# Mutating a minibinder against the chemotaxis protein CheW

An arginine on a loop of CheW, a chemotaxis protein from Bdellovibrionota, was the most distinctive residue of this site. The starting 65-residue minibinder surrounded it with nonpolar side chains, hydrogen bonds and a salt bridge. All structures and binding changes described here were predicted by computation, not observed in experiments.

Target sequence: MSEMNKKAKAGQYLTFQLKNEQYGVPIETVREINRVVEITPVPRTPEYVKGVMNLRGKIIPVVNLRVKFGMEAQEHTRDTCIIVLDTEIGQVGMIVDSVKEVVDLNDGQIEPSPVLGNEHTMSFVRGMGKVDNRVIILVDIVSAFSHEQLTGMSNITQEAA

Starting binder: PPLPELSEKEAEQFLKDFLPWAIRNGSDNLLMFLLLYMDSDDKNIRKVAARFFKILKKIRKEANQ

Co-folded model of the target and the binder:
């Protein structure tokens, strides 16, 4: 059982919607939640990178999670939000269909990640949270953005350590 | 939208031009920008971004010691 290093931990999660599914990120990574603001494209980024936004003088990259997860892009609605995460390598804004709530998950409510689709796309899923009649896909966003690099380059990062 | 492929030298210059701009406007996000560029559609941008990411992470680790 070597899944502990990649398994989602018990704790509080901010939940959000993409299409027909709820996703969750650890609340301690959430810096703030904003309405969609003007986003300035930057060249040569992946398709899922919408561009940058100015957040109180700081330039934050903004990604479209629908596109990253292989979903069709959606026109923004009044419910569309940008979740700004504060990660160990910097800040990133995520465009999501809507923000839902904060849920508290214990270990008994978190199941291991099933393989859904190809393994490279799903490596960022850390587990499935069960609350009442809902299933929440628990994700590590930094892992989602570096998926292709992690599958082929893990020894490079370990050598730098 | 197909932008022309860059040579490795051109990709390096592109990222070197981008990095000072990113530093002036939010230097603590530089690693995040490099991580996203490691998934660029341009193979040489991915390669150079990965190299810059490794270098910058090493520099920051040493500065914290």
């Amino acid at each position: 059982m070597s899944e502990m290093n990649k398994k989602a931990k018990a704790g509080q999660y901010l939940t959000f919607q993409l299409k027909n599914e709820q996703y969750g990120v650890p609340i301690e990574t959430v810096r703030e939640i904003n309405r969609v603001v003007e986003i300035t494209p930057v060249p040569r980024t992946p398709e899922y990178v919408k561009g940058v936004m100015n957040l109180r003088g700081k330039i934050i990259p903004v990604v479209n999670l629908r596109v990253k997860f292989g979903m069709e892009a959606q026109e923004h609605t009044r419910d569309t939000c940008i979740i700004v995460l504060d990660t160990e390598i910097g800040q990133v804004g995520m465009i999501v269909d809507s923000v839902k709530e904060v849920v508290d998950l214990n270990d008994g409510q978190i199941e291991p990640s099933p393989v859904l689709g190809n393994e490279h796309t799903m490596s960022f899923v850390r587990g499935m949270g069960k609350v009442d009649n809902r299933v929440i896909i628990l994700v590590d966003i930094v892992s989602a953005f570096s998926h292709e690099q992690l599958t082929g380059m893990s020894n490079i990062t370990q050598e730098a350590a | 939208p197909p932008l022309p492929e860059l040579s490795e030298k051109e990709a390096e210059q592109f990222l070197k031009d981008f990095l000072p701009w990113a530093i002036r406007n939010g230097s603590d996000n530089l690693l995040m920008f490099l991580l996203l560029y490691m998934d660029s559609d341009d193979k040489n941008i991915r390669k150079v971004a990965a190299r810059f990411f490794k270098i910058l992470k090493k520099i920051r680790k040493e500065a914290n010691q």

The arginine was CheW's R44, held by the binder's L3, L6, F14, Y37 and I45 and paired with binder D42. The binder's second helix covered a nonpolar patch of CheW that included V49, P61, V63 and F145. Each mutant was made from the best design so far and compared with it, and all mutations were in the binder.

## The I59 strand and the nonpolar patch of CheW

N25->Q had a positive predicted effect. The asparagine, in the first helix, had rested against CheW's I59 and shared a backbone hydrogen bond with it. The longer glutamine kept the packing but lacked that bond in this model, so the contacts did not explain the gain. Q25 was carried forward.

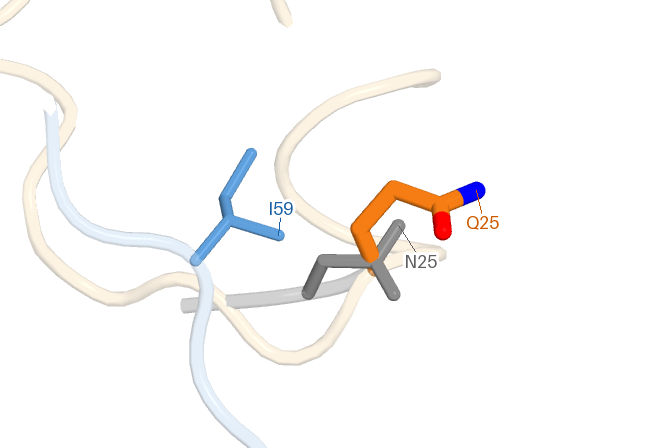
N25->Q beside CheW's I59, with the old side chain gray, the new one orange and the target blue. Only one of the repeated predictions is pictured each time, with dashes for its possible hydrogen bonds; only those that persist from model to model count as bonds in the text.

For G26->T/S27->M/L36->I/Y37->F, the predicted effect was strongly negative. The binder could no longer be placed reliably on the target. Previously, its S27 and Y37 had hydrogen-bonded to CheW's backbone at I59 and P43, and its L36 had sat on the nonpolar patch. Removing both hydroxyls may have hurt, but no single mutation could be blamed.

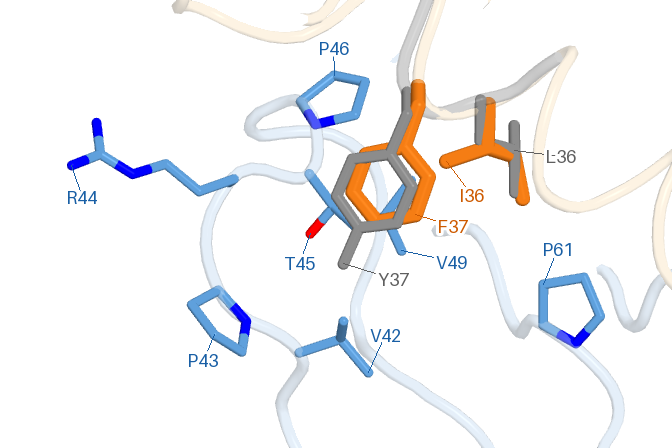
L36->I and Y37->F near CheW's P43, R44, V49 and P61.

L3->H/W21->L/F33->V/L36->M also came out strongly negative in the prediction. Binder H3 still met CheW's R44, and M36 stayed on the patch. However, the smaller L21 lost the target's I59, and V33 kept the target's P61 but no longer reached V52 or I59. The salt bridge from binder D28 to CheW's K58 disappeared too. Shrinking the aromatics probably left the strands poorly covered.

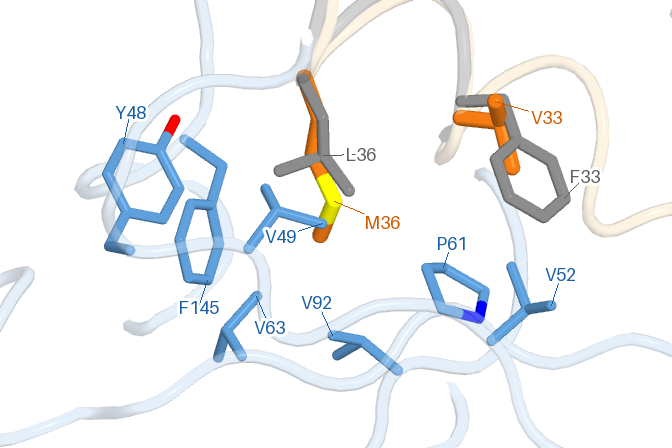
L36->M and F33->V among CheW's V49, V52, P61 and V63.

The predicted effect of F33->W/L36->F was about neutral. Tryptophan traded CheW's I59 for V42, and phenylalanine added CheW's Y48 to the leucine's contacts. Meanwhile, binder N29 and M32 lost hydrogen bonds to the target backbone at I59 and I89. Gains and losses may have cancelled, and the pair was not adopted.

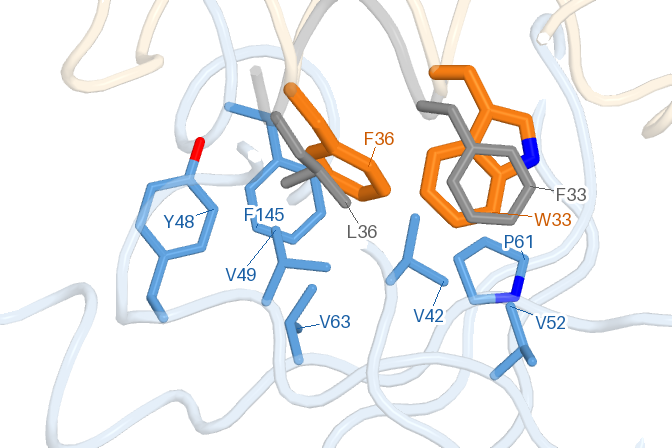
L36->F and F33->W against CheW's V42, Y48, V52, P61 and F145.

## CheW's I89 loop and the edges of the site

With N29->S/M32->F, the predicted effect was positive. The smaller serine kept the hydrogen bond to the backbone of CheW's Q91 and gave up the one to I59. Phenylalanine retained the target's P61, I89 and V92, and reached F145 in place of T87 and G90. A rigid ring may suit this nonpolar surface better than flexible methionine, although neither mutation was tested alone. Both joined Q25 in the best design so far.

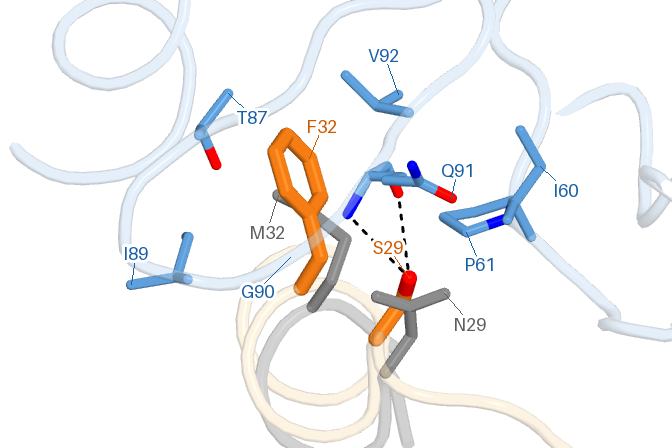
M32->F and N29->S next to CheW's P61, I89, Q91 and V92.

D28->L/M38->L/D39->P/S40->R produced a large negative predicted effect, with no dependable binding pose. The mutations removed the aspartates that had paired with CheW's K58 and K68, and put a positive charge where serine had bonded to the backbone of CheW's R44. Poorer charge matching was a plausible cause, as was a proline at the end of the second helix.

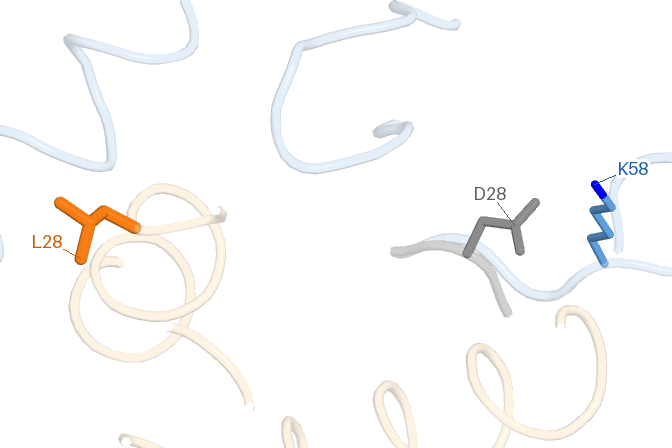
D28->L beside CheW's K58, with the mutant laid onto the earlier design's pose.

On its own, S29->W was predicted to have a strongly negative effect. Tryptophan lay against CheW's G90 and Q91, but the serine's hydrogen bond to the Q91 backbone was gone. This loop position seemed to need a small polar group more than extra surface.

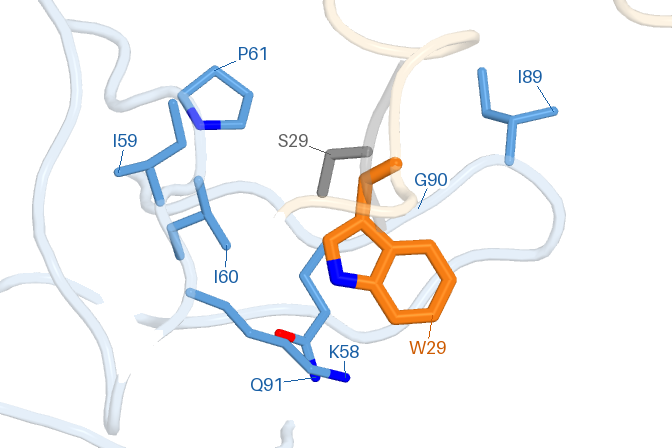
S29->W near CheW's I59, P61, G90 and Q91.

The prediction for L6->R/F14->H was negative. Both new side chains still touched CheW's R44, and histidine also kept the target's P43. But arginine brought a like charge close to R44, and histidine offered a smaller, more polar ring than phenylalanine. Either could have outweighed the contacts gained by binder F18 and M38.

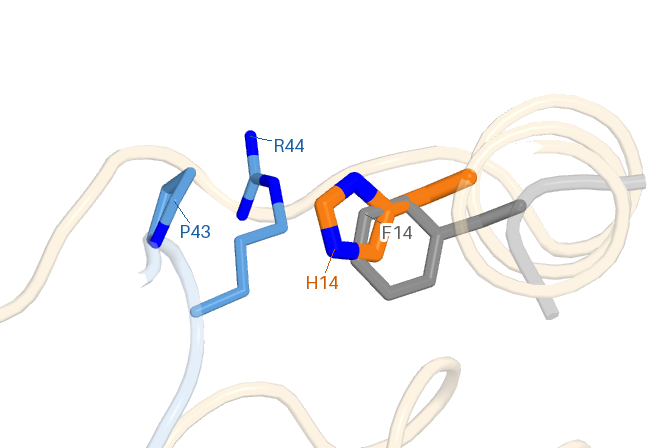
F14->H alongside CheW's P43 and R44.

L36->Y had a large negative predicted effect. Tyrosine met the same target residues as leucine: Y48, V49, P61, V63 and F145. Nearby, though, binder F32 lost CheW's P61 and F145 and its backbone hydrogen bond with I89. Burying a hydroxyl among nonpolar groups is usually costly, and the longer side chain may also have shifted the helix.

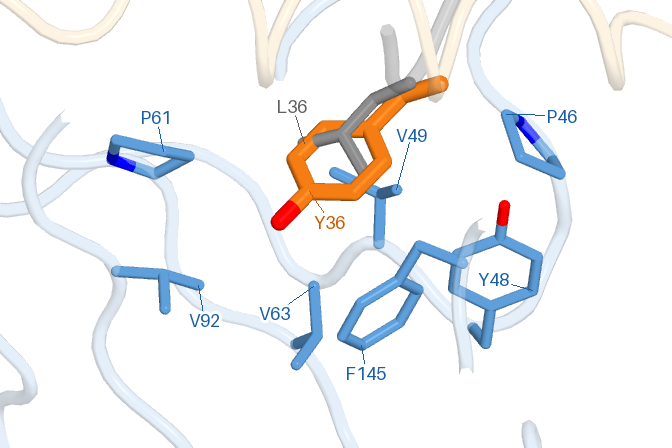
L36->Y amid CheW's Y48, V49, P61, V63 and F145.

F53->Y left predicted binding essentially unchanged. The phenylalanine, in the third helix, had no consistent contact with the target, and tyrosine only grazed CheW's I89. The added hydroxyl apparently had little to act on, and F53 stayed.

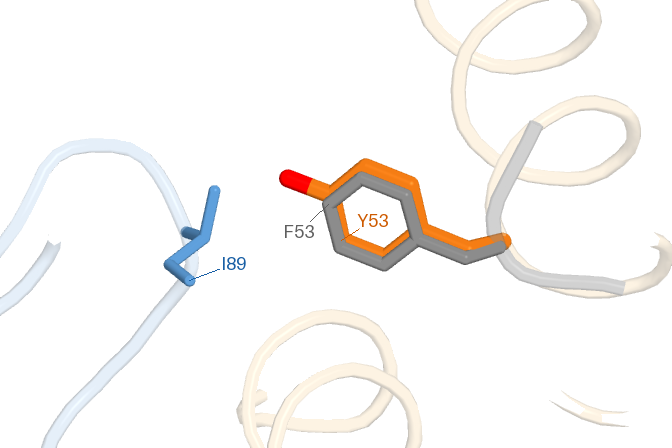
F53->Y shown with CheW's I89.

For S27->M, the predicted effect was sharply negative. Serine had nestled against CheW's I59 and hydrogen-bonded to its backbone, whereas methionine made no lasting contact. Binder F33 and L35 also lost the target's I60 and I89, respectively. A short polar side chain probably fitted this strand edge in a way that a long nonpolar one could not.

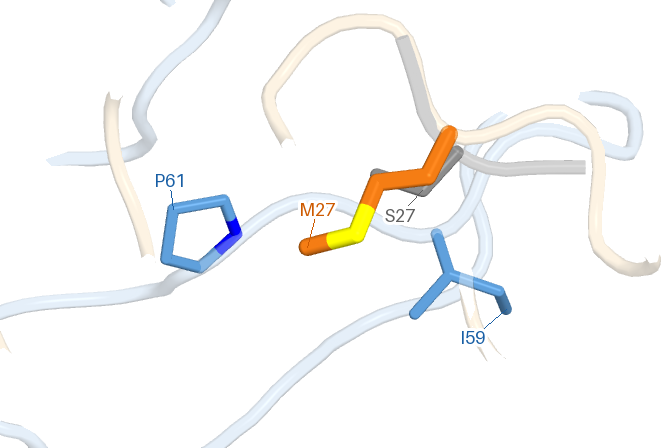
S27->M near CheW's I59 and P61.

## The rim at CheW's Y48 and K68

The predicted effect of L35->H/Y37->N/D39->Y/R60->L was strongly negative, and the complex could not be modelled with confidence. Binder L35 had covered CheW's I89 and F145, while binder Y37 and R60 had bonded to the target backbone at P43 and E88. Binder D39 had made a hydrogen bond to CheW's Y48 and a salt bridge to its K68. Any of these could have mattered.

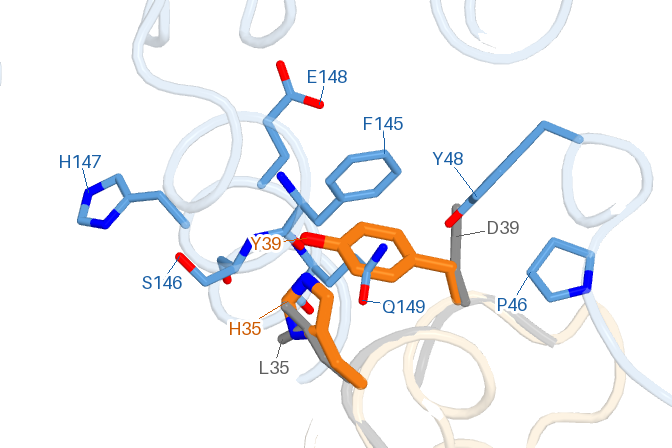
D39->Y and L35->H laid onto the earlier design's pose, near CheW's P46, Y48 and F145.

S29->M/L36->Y/D39->Y/I45->D likewise gave a large negative predicted effect, leaving the binder's position uncertain. It included the tyrosine at position 36 that had already fared badly alone. It also removed the hydroxyl that bonded to CheW's Q91, the charge facing its K68 and a nonpolar neighbour of its R44, so several causes were possible.

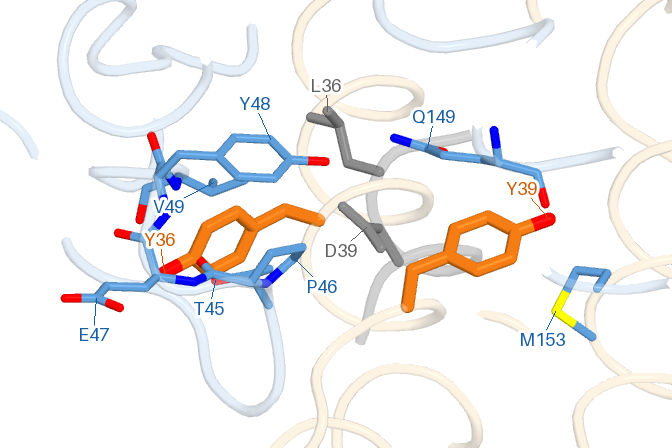
L36->Y and D39->Y placed on the earlier design's pose, beside CheW's P46, Y48 and V49.

D39->V/R46->I was strongly negative in the prediction as well, again without a trustworthy pose. Binder R46 had made no regular target contact, which made the loss of D39 the likelier cause: valine can neither hydrogen-bond to CheW's Y48 through its side chain nor pair with K68. An effect of R46->I on the binder's own fold could not be excluded.

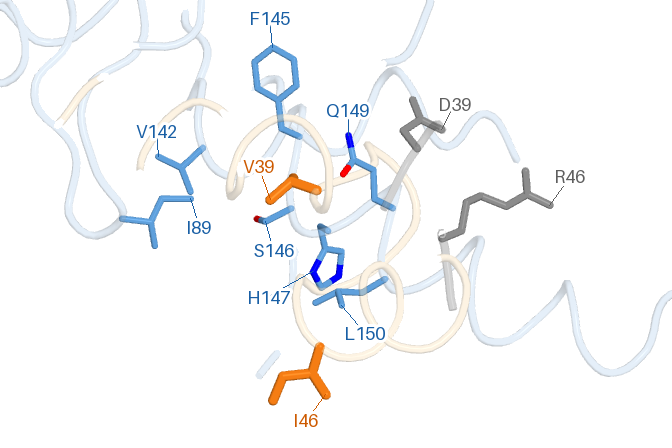
D39->V/R46->I overlaid on the earlier design's pose, with CheW's I89, F145, S146 and Q149.

## The nonpolar patch and CheW's R44 loop

F33->W/L36->F/D41->P/K54->P had a positive predicted effect. Tryptophan kept CheW's V52 and P61 and exchanged I60 for V42, while phenylalanine covered the same patch as leucine. Binder P41 only brushed the R44 loop, and P54 had no persistent target contact. Binder F18 gained CheW's V42, although binder S27 lost its hydrogen bond and D28 its salt bridge.

The same aromatic pair had been neutral earlier. The difference could have come from the prolines, which restrict the backbone, or from S29 and F32 now being present. All four mutations were carried forward.

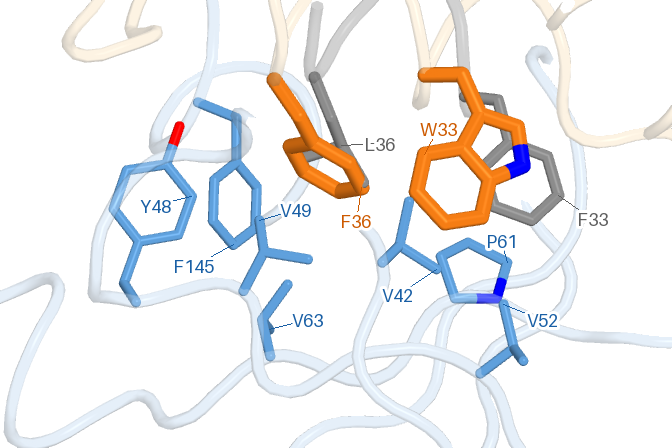
L36->F and F33->W among CheW's V42, V49, V52, P61 and F145.

S40->A/F53->Y was roughly neutral for predicted binding and was not kept. Alanine lost the serine's hydrogen bond to the backbone of CheW's R44, tyrosine found no stable partner, and binder F36 picked up the target's P46. That hydrogen bond appeared dispensable in this setting.

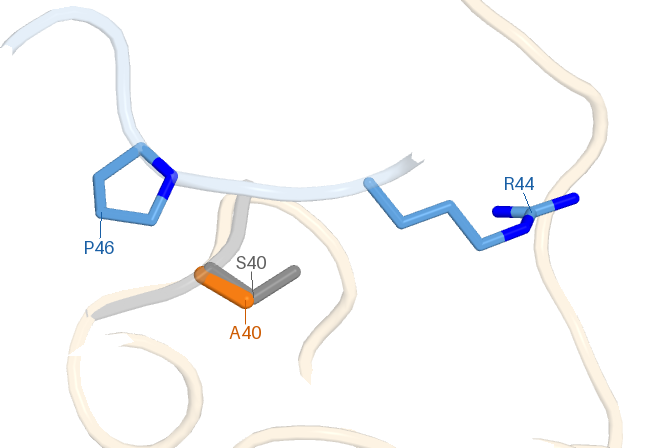
S40->A next to CheW's R44 and P46.

With G26->E/Y37->T/M38->Y/F53->V, the predicted effect was heavily negative. Glutamate formed a salt bridge with CheW's K58, the new tyrosine reached CheW's Q149, and valine stayed off the interface. Threonine, however, lost Y37's hydrogen bond to the target's P43 and its hold on R44 and T45. Binder Q25 and R60 also lost hydrogen bonds that they made to CheW's backbone in the best design so far. New peripheral contacts apparently could not repay these losses.

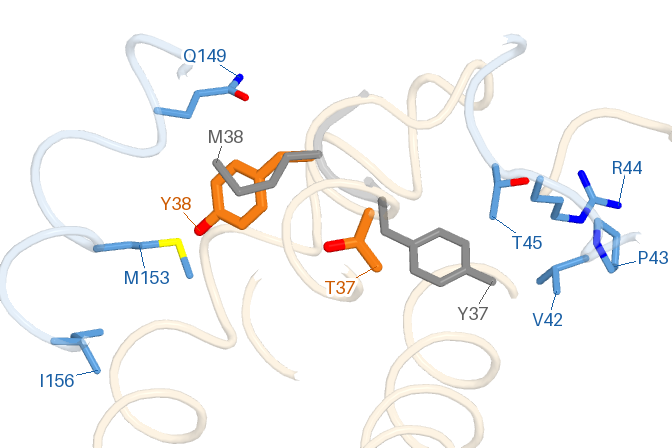
M38->Y and Y37->T with CheW's P43, R44, T45 and Q149.

## The whole interface

The best design overall carried N25->Q/N29->S/M32->F/F33->W/L36->F/D41->P/K54->P. Relative to the start, the predicted effect was strongly positive, and the interface was modelled with confidence.

Final binder: PPLPELSEKEAEQFLKDFLPWAIRQGSDSLLFWLLFYMDSPDKNIRKVAARFFPILKKIRKEANQ

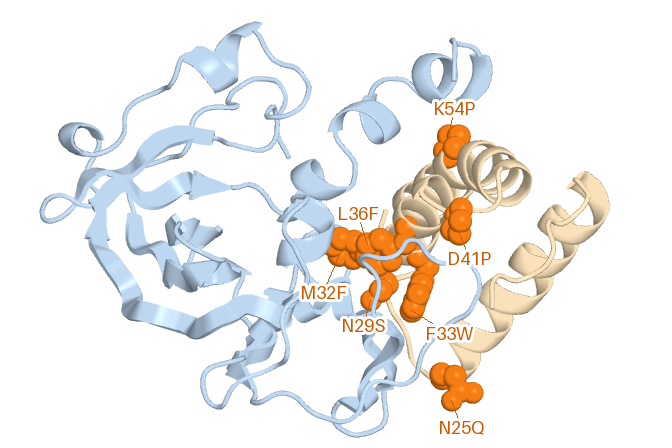
The final complex, with CheW pale blue, the binder pale orange and side chains that differ from the start as orange spheres.

The predictions favored a nonpolar centre on the binder's second helix: F32 against CheW's I89 and V92, W33 over its V42, V52 and P61, and leucine or phenylalanine at binder position 36, facing its V49, V63 and F145. Beside that centre, they favored binder Q25 at the target's I59 and small polar side chains at binder positions 27 and 29. They also supported keeping binder W21 on the I59 strand, Y37 on the R44 loop, nonpolar L6 and F14 around that arginine, and acidic D39 facing CheW's Y48 and K68, though this evidence came only from combined mutations.

The clearest things to avoid were bulky replacements for the serines at binder positions 27 and 29, and tyrosine at 36. Less certainly, the predictions disfavored positive charge near CheW's R44 and smaller side chains in place of the interface aromatics.